# Side-chain requirements of a minibinder against heat shock protein 15

The site considered here on heat shock protein 15, from Pseudomonadota, poses a problem of mixed chemistry. Across a loop and an adjoining helix, nonpolar side chains lie beside charged and polar groups, and a binder must compensate for any favorable interactions with water that it displaces.

Target sequence: MSEPVRIDKWLWAARFYKTRSIAAHAVSGGKVQLNGDRVKPSRTVRVGDSLEINRNGLSWQIEVLILSARRGPASVAQALYQESEESVRKREAVTEQFRLASASTPRPQGKPDKKSRRQLRSLKW

Starting minibinder, 74 residues: SEMEKIWRIYEGLKGMDKDEFEDALAEIMRRLIKMGYGGIISRYLDAIYEALDAGDFERAEELLRELIREVEAQ

Here is the predicted structure of the unmutated complex.
Amino acid sequence: MSEPVRIDKWLWAARFYKTRSIAAHAVSGGKVQLNGDRVKPSRTVRVGDSLEINRNGLSWQIEVLILSARRGPASVAQALYQESEESVRKREAVTEQFRLASASTPRPQGKPDKKSRRQLRSLKW
Amino acid sequence: SEMEKIWRIYEGLKGMDKDEFEDALAEIMRRLIKMGYGGIISRYLDAIYEALDAGDFERAEELLRELIREVEAQ
């Protein structure tokens, strides 16, 4: 029989947060919703629960598949849940926005493909 | 069958190190989850890790075997 697992401990076990303390703080701060509701860090999770997890400007929509109170390697941690396809797409879109925003610092610093960029520049410059 | 694939993965564990065991465990878990057996996995996973952390690979293998056999009994 599996023991009940607190949401803060489960989030740490699933590697969404580096420590239980960070996970508990995120839950108390409203960064995590369980089945659409804000909860206390002591709330236990069940298989089939839906979580929305917001951290570092990114969002995960996941379903709990396996309960665990121990933090294993990333491969096992990723098996504890299933992220929705929509969540993956949204997260990848935000990550791409961050990459593009970083790439908008002084542009003339070159891409390796100088010939392609020179052609585009001649149309503008 | 899918259970035959799972048993093949399990039988390949003989003589494996911890990292190889954990990779095989993750693969077995993914397959069993698709079949709807996450609840059964939840009853075994922490005990398997306790055995692995203690270096008791024989116990970890036995627990995994019990998990797979419980799935088959469904």
């Amino acid at each position: 029989m599996s023991e009940p697992v607190r949401i803060d401990k489960w989030l740490w076990a699933a590697r969404f947060y580096k420590t239980r303390s960070i996970a508990a703080h995120a839950v108390s701060g409203g960064k995590v919703q369980l089945n659409g509701d804000r909860v206390k860090p002591s709330r236990t999770v069940r298989v089939g629960d839906s979580l929305e997890i917001n951290r570092n400007g990114l969002s995960w929509q996941i379903e709990v598949l396996i309960l665990s109170a121990r933090r294993g390697p990333a491969s096992v941690a990723q098996a504890l849940y299933q992220e929705s396809e929509e969540s993956v797409r949204k997260r990848e879109a935000v990550t791409e926005q961050f990459r593009l925003a970083s790439a908008s610092t002084p542009r003339p610093q070159g891409k390796p493909d100088k010939k392609s960029r020179r052609q585009l520049r001649s149309l503008k410059w | 069958s899918e259970m035959e694939k799972i048993w093949r993965i399990y039988e390949g564990l003989k003589g494996m190190d911890k990292d190889e065991f954990e990779d095989a465990l993750a693969e077995i878990m993914r397959r069993l989850i698709k079949m709807g057996y996450g609840g059964i996995i939840s009853r075994y996973l922490d005990a398997i890790y306790e055995a692995l952390d203690a270096g008791d690979f024989e116990r970890a293998e036995e627990l995994l075997r019990e998990l797979i056999r419980e799935v088959e009994a469904q």

Each trial makes replacements in the binder and is compared with the best design so far, on which it is built. All structures and outcomes are computed predictions, untested by experiment.

## The helices facing the site

Trial 1 combines A26L+S42A, in binder helices 2 and 3 respectively. The starting design has no reliable placement on the target, so the original contacts are unknown. Predicted affinity diminishes. The variant cannot be placed either, which leaves the result unexplained.

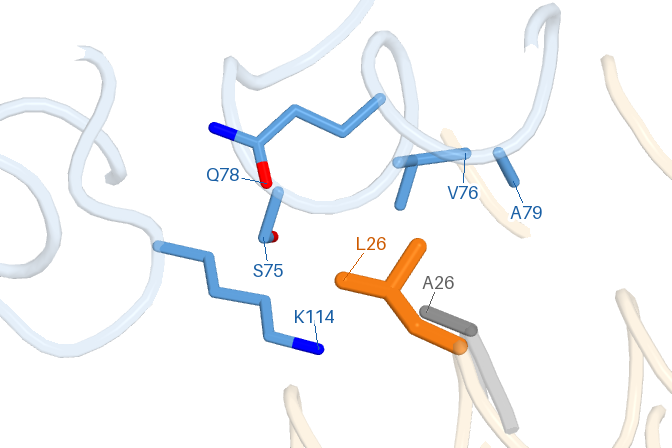
A26L near target S75, V76 and A79, with the old binder laid onto the new pose (old side chain gray, new one orange, target residues blue). Dashes in these pictures mark polar contacts in a single prediction; the text counts only contacts that most of the models share.

Trial 2 makes G38A in helix 3, where the glycine likewise has no assignable contacts. The prediction is an improvement, and G38A is carried forward. The binder now has a defined position, with A38 grazing target L65 and I66. Alanine probably steadies the helix while offering these nonpolar residues a methyl group.

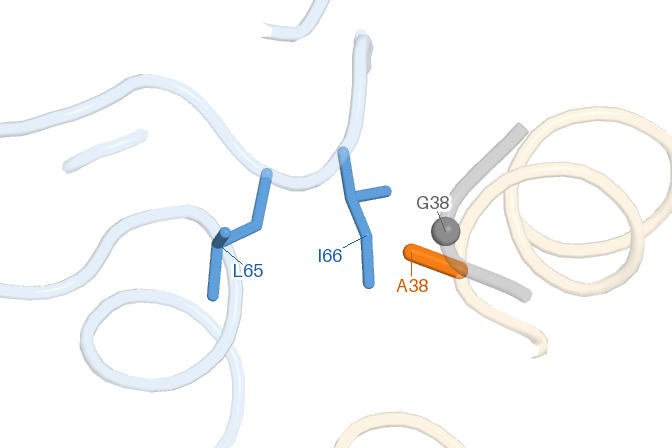
G38A beside target L65 and I66.

## Around target I66 and V76

Trial 3 makes I41F in helix 3, replacing an isoleucine that rests against target I66. Versus the best design so far, this variant is predicted to be much the weaker binder. Its placement is uncertain. Both side chains are hydrophobic, so the ring's bulk or shape is the likely difficulty.

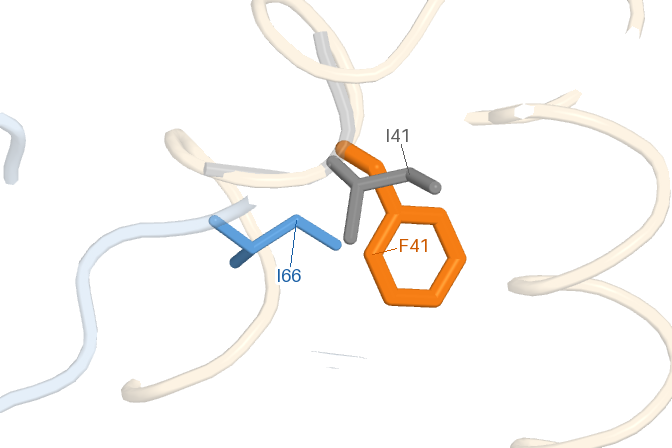
I41F beside target I66.

Trial 4 makes L25R in helix 2, where the leucine lightly brushes target V76. Predicted affinity falls sharply, and no dependable binding mode remains. Arginine may bring charge into nonpolar surroundings or disturb the binder's own packing.

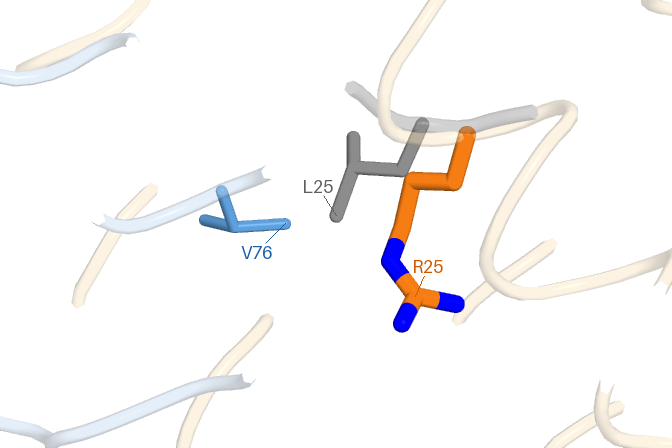
L25R near target V76, overlaid on the earlier pose.

Trial 5 makes A26D, changing an alanine that sits against target S75 and V76. The computed result is a large setback, with no trustworthy new contacts. A carboxylate would plausibly be costly to strip of water in a space suited to a methyl group.

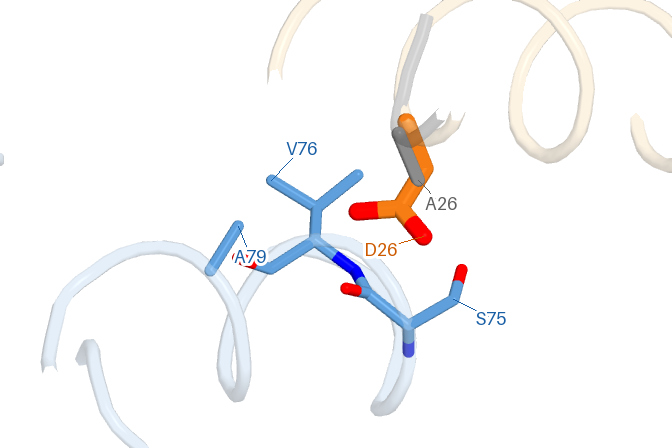
A26D near target S75, V76 and A79, overlaid on the earlier pose.

Trial 6, A26F+S42E, replaces the same alanine together with a serine that hydrogen-bonds to the backbone of target L67. The variant is expected to bind far more weakly than the best design so far, and its position is unresolved. Crowding by the ring and loss of the serine's bond could each contribute.

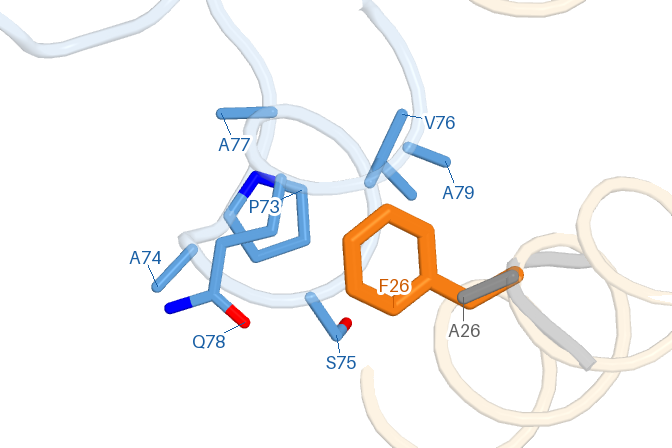
A26F near target residues P73 to A79, overlaid on the earlier pose.

Trial 7 makes G39D+L45S in helix 3. The glycine has no persistent target contact, while the leucine skims target I66, S68, V76 and L80. Modelled affinity drops steeply, and the complex becomes ill defined. Serine may leave a nonpolar patch uncovered, although the added aspartate could also be responsible.

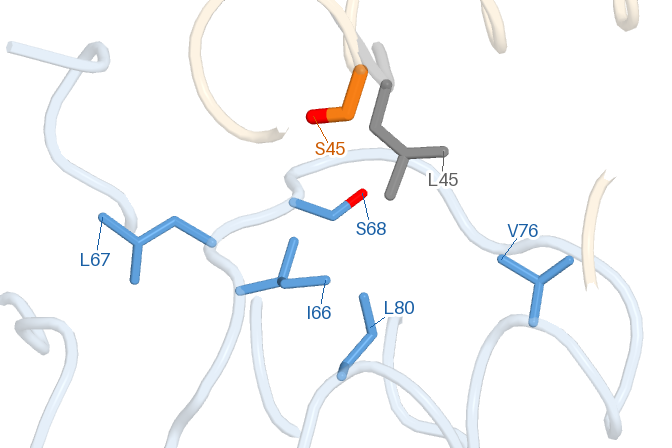
L45S near target I66, S68, V76 and L80, overlaid on the earlier pose.

Trial 8, I33W+I41M, replaces two isoleucines that meet target I66; binder I33, in helix 2, also lies against target A79. The pair is a predicted setback and cannot be positioned reliably. A bulky indole and a flexible methionine may fit less well than the branched residues, but their effects are not separated.

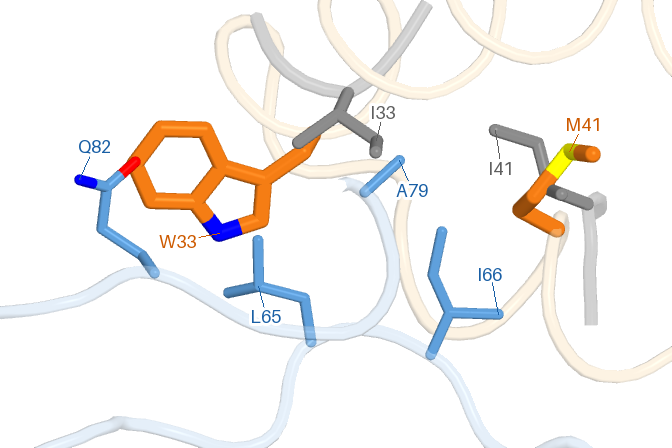
I33W+I41M beside target L65, I66, A79 and Q82.

Trial 9, I33V+S42Y, alters the isoleucine facing target I66 and A79 and the serine bonded to target L67. Against the best design so far, this is expected to be the weaker binder. Its contacts are uncertain: valine could leave a gap, and tyrosine could hold its hydroxyl too far out to reproduce the backbone bond.

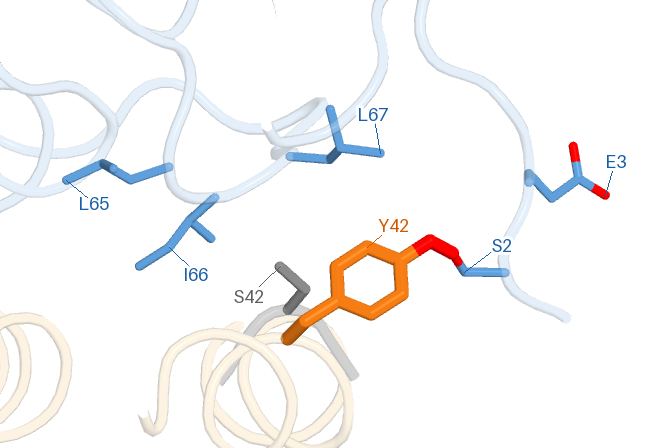
S42Y beside target S2, E3, L65, I66 and L67.

## The target's R70 loop and the neighboring surface

Trial 10 makes E50W in helix 3, where the glutamate only just reaches target R70. Computed affinity declines, and the binding geometry becomes doubtful. Removing a negative charge near arginine is one plausible cause, and the size of tryptophan is another.

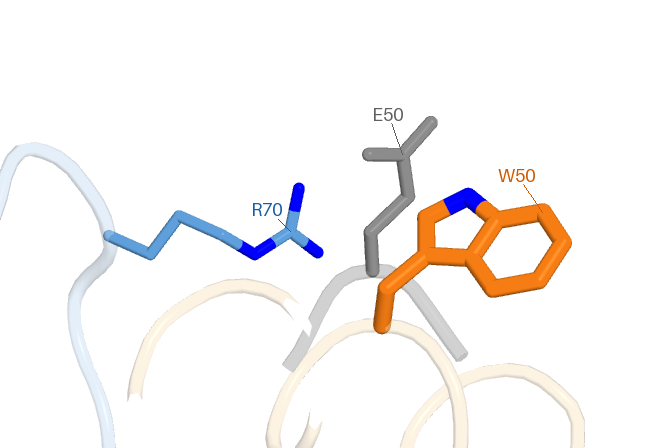
E50W beside target R70.

Trial 11, A26V+L45Q, changes the alanine against target S75 and V76 and the leucine loosely spanning target I66, S68, V76 and L80. The prediction is a large setback, without a credible bound arrangement. Valine may crowd the target helix, or glutamine may be too polar for its surroundings.

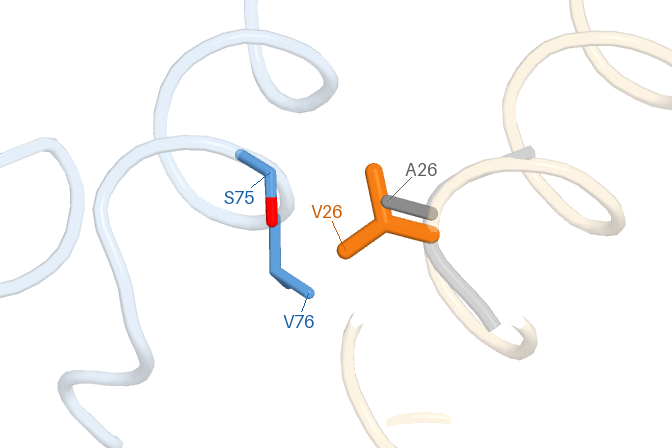
A26V near target S75 and V76, overlaid on the earlier pose.

Trial 12 makes D46F in helix 3. The aspartate lies against target S68 and hydrogen-bonds both to it and to the backbone of target A69. The variant is predicted to bind more weakly than the best design so far.

The binder shifts, bringing F46 against target R70, R71, G72 and V76. Binder L45 gains packing with target V76 and A79, and binder Y49 with target S75. Meanwhile binder E22, A26 and M29 lose their hold on target P73, S75 and V76, respectively. The new packing apparently fails to repay these losses and the missing hydrogen bonds.

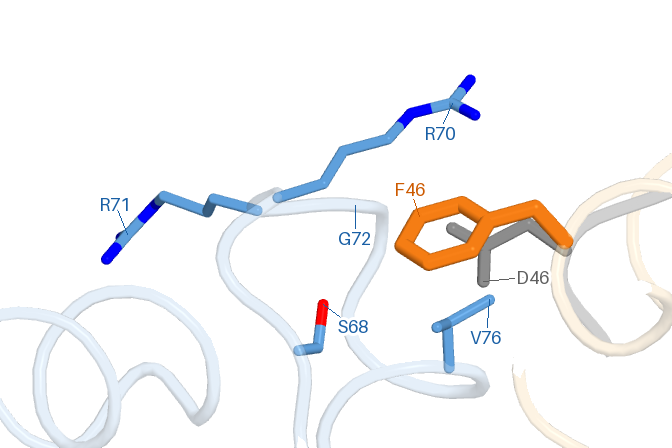
D46F near target S68, R70, R71, G72 and V76, with the old binder laid onto the new pose.

Trial 13 makes I33M alone, at the contact with target I66 and A79. Predicted affinity is greatly diminished, and no contacts can be assigned securely. Methionine is nonpolar and similar in size, which suggests that isoleucine's branched shape matters.

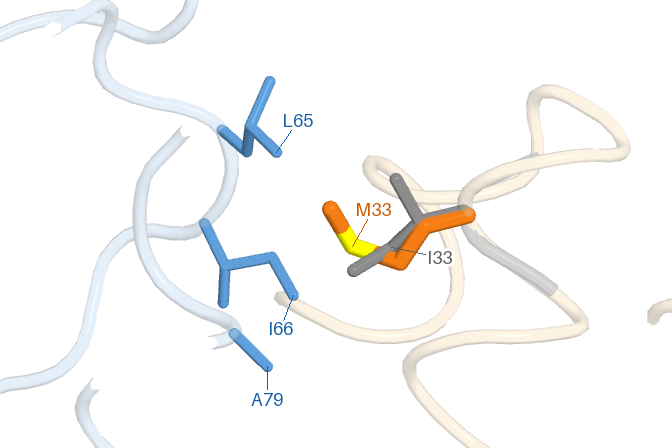
I33M near target L65, I66 and A79, overlaid on the earlier pose.

Trial 14, I33L+S42A, replaces that isoleucine and the serine bonded to the backbone of target L67. The modelled outcome is a large setback, with the binder's position unsettled. Leucine moves the branch point and alanine removes the hydroxyl, and either could account for the loss.

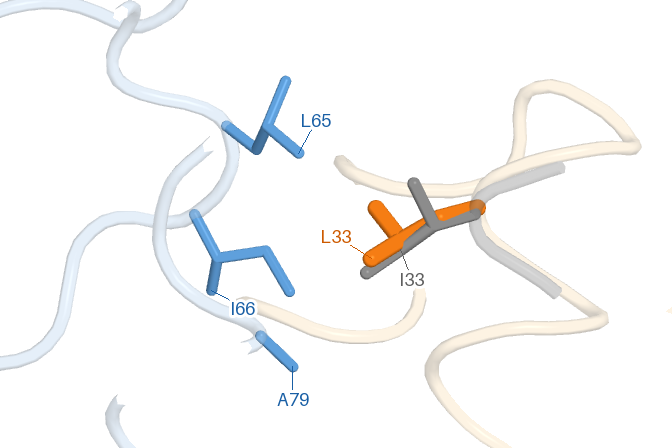
I33L beside target L65, I66 and A79.

Trial 15, S42A+D46T, changes the residues that together hydrogen-bond to target L67, S68 and A69. Relative to the best design so far, the variant is modelled as the weaker binder, and it lacks a convincing placement. Alanine's side chain cannot hydrogen-bond, and neutral threonine may substitute poorly for a carboxylate, though neither effect is isolated.

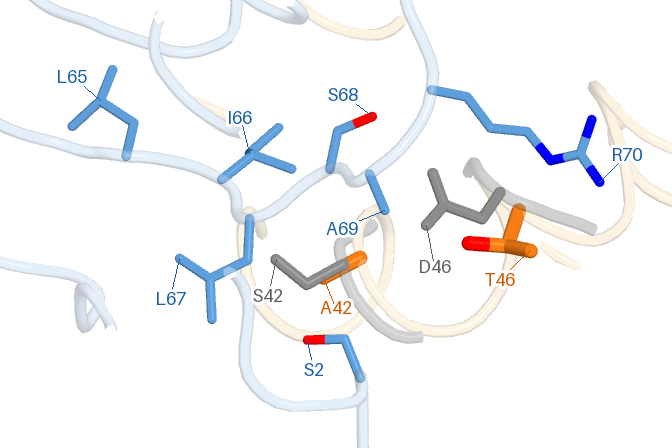
S42A+D46T beside target S2 and residues L65 to R70.

Trial 16 makes E50D, shortening the glutamate that grazes target R70. Predicted affinity improves greatly, and E50D is carried forward with G38A. Binder D50 forms a salt bridge with target R70, while binder D53 loses its own bridge to that arginine, and binder A38 settles against target I66. The shorter, less flexible side chain probably holds its charge in a better position and may help seat helix 3.

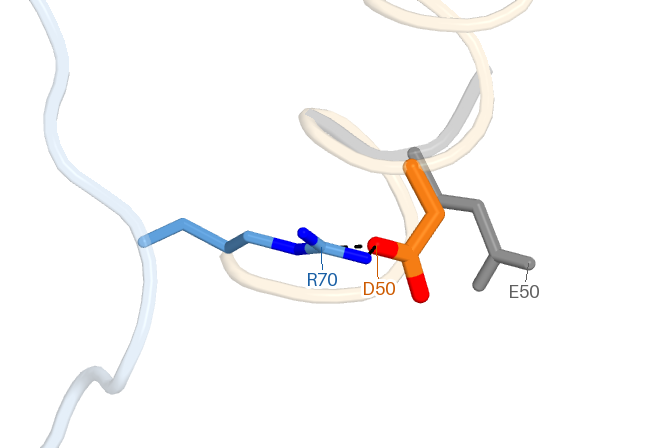
E50D beside target R70.

Trial 17 makes E22Y+Y49M. The glutamate, in helix 2, rests on target P73, and the tyrosine, in helix 3, lies against target R70, G72 and V76. The pair is a predicted improvement, and both replacements are kept.

Binder Y22 covers target P73 and V76, whereas binder M49 retains only target R70. Binder L45 closes onto target V76, and binder M29 loses its packing with target A79. The new ring may suit the proline and valine better than glutamate does, and methionine may leave its neighbors more room, but neither replacement can be credited alone.

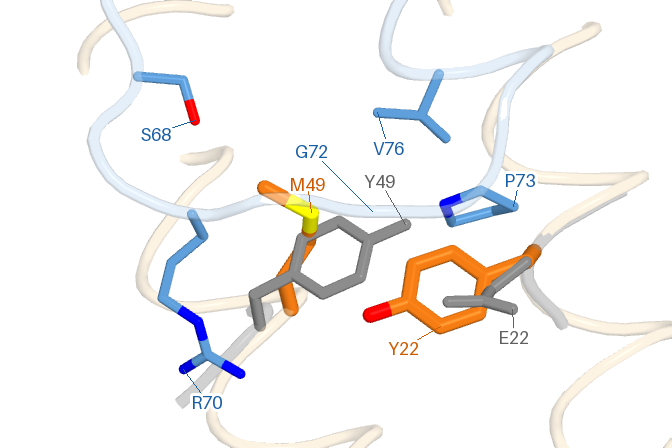
E22Y+Y49M beside target S68, R70, G72, P73 and V76.

## The interface as a whole

The best design overall carries E22Y+G38A+Y49M+E50D. It is predicted to bind far better than the start, and its interface is modelled with confidence.

Final sequence: SEMEKIWRIYEGLKGMDKDEFYDALAEIMRRLIKMGYAGIISRYLDAIMDALDAGDFERAEELLRELIREVEAQ

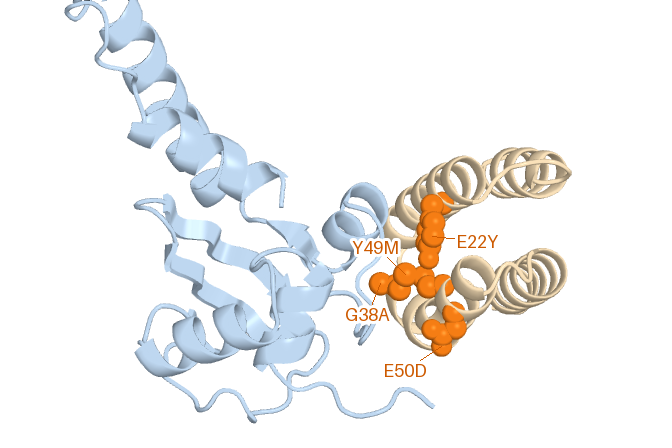
The final complex, with the target pale blue, the binder pale orange and side chains that differ from the start as orange spheres.

The predictions favor closely fitted nonpolar side chains over target L65, I66 and A79, supplied by alanine at binder position 38 and isoleucines at 33 and 41. Around target P73, S75 and V76, they favor a small residue at binder position 26, accompanied by binder Y22, M29 and L45. Support for binder Y22 and M49 applies only to the pair.

Along the target loop, the favored design uses short polar side chains: binder S42 bonds to the backbone of target L67, binder D46 to target S68 and the A69 backbone, and binder D50 pairs with target R70. The predictions argue against arginine at binder position 25, aspartate at 26, methionine at 33, and large aromatic rings at 41, 46 and 50. Other enlargements at 26, polar residues at 45 and loss of the serine at 42 also appear unfavorable, although that evidence comes only from combined replacements.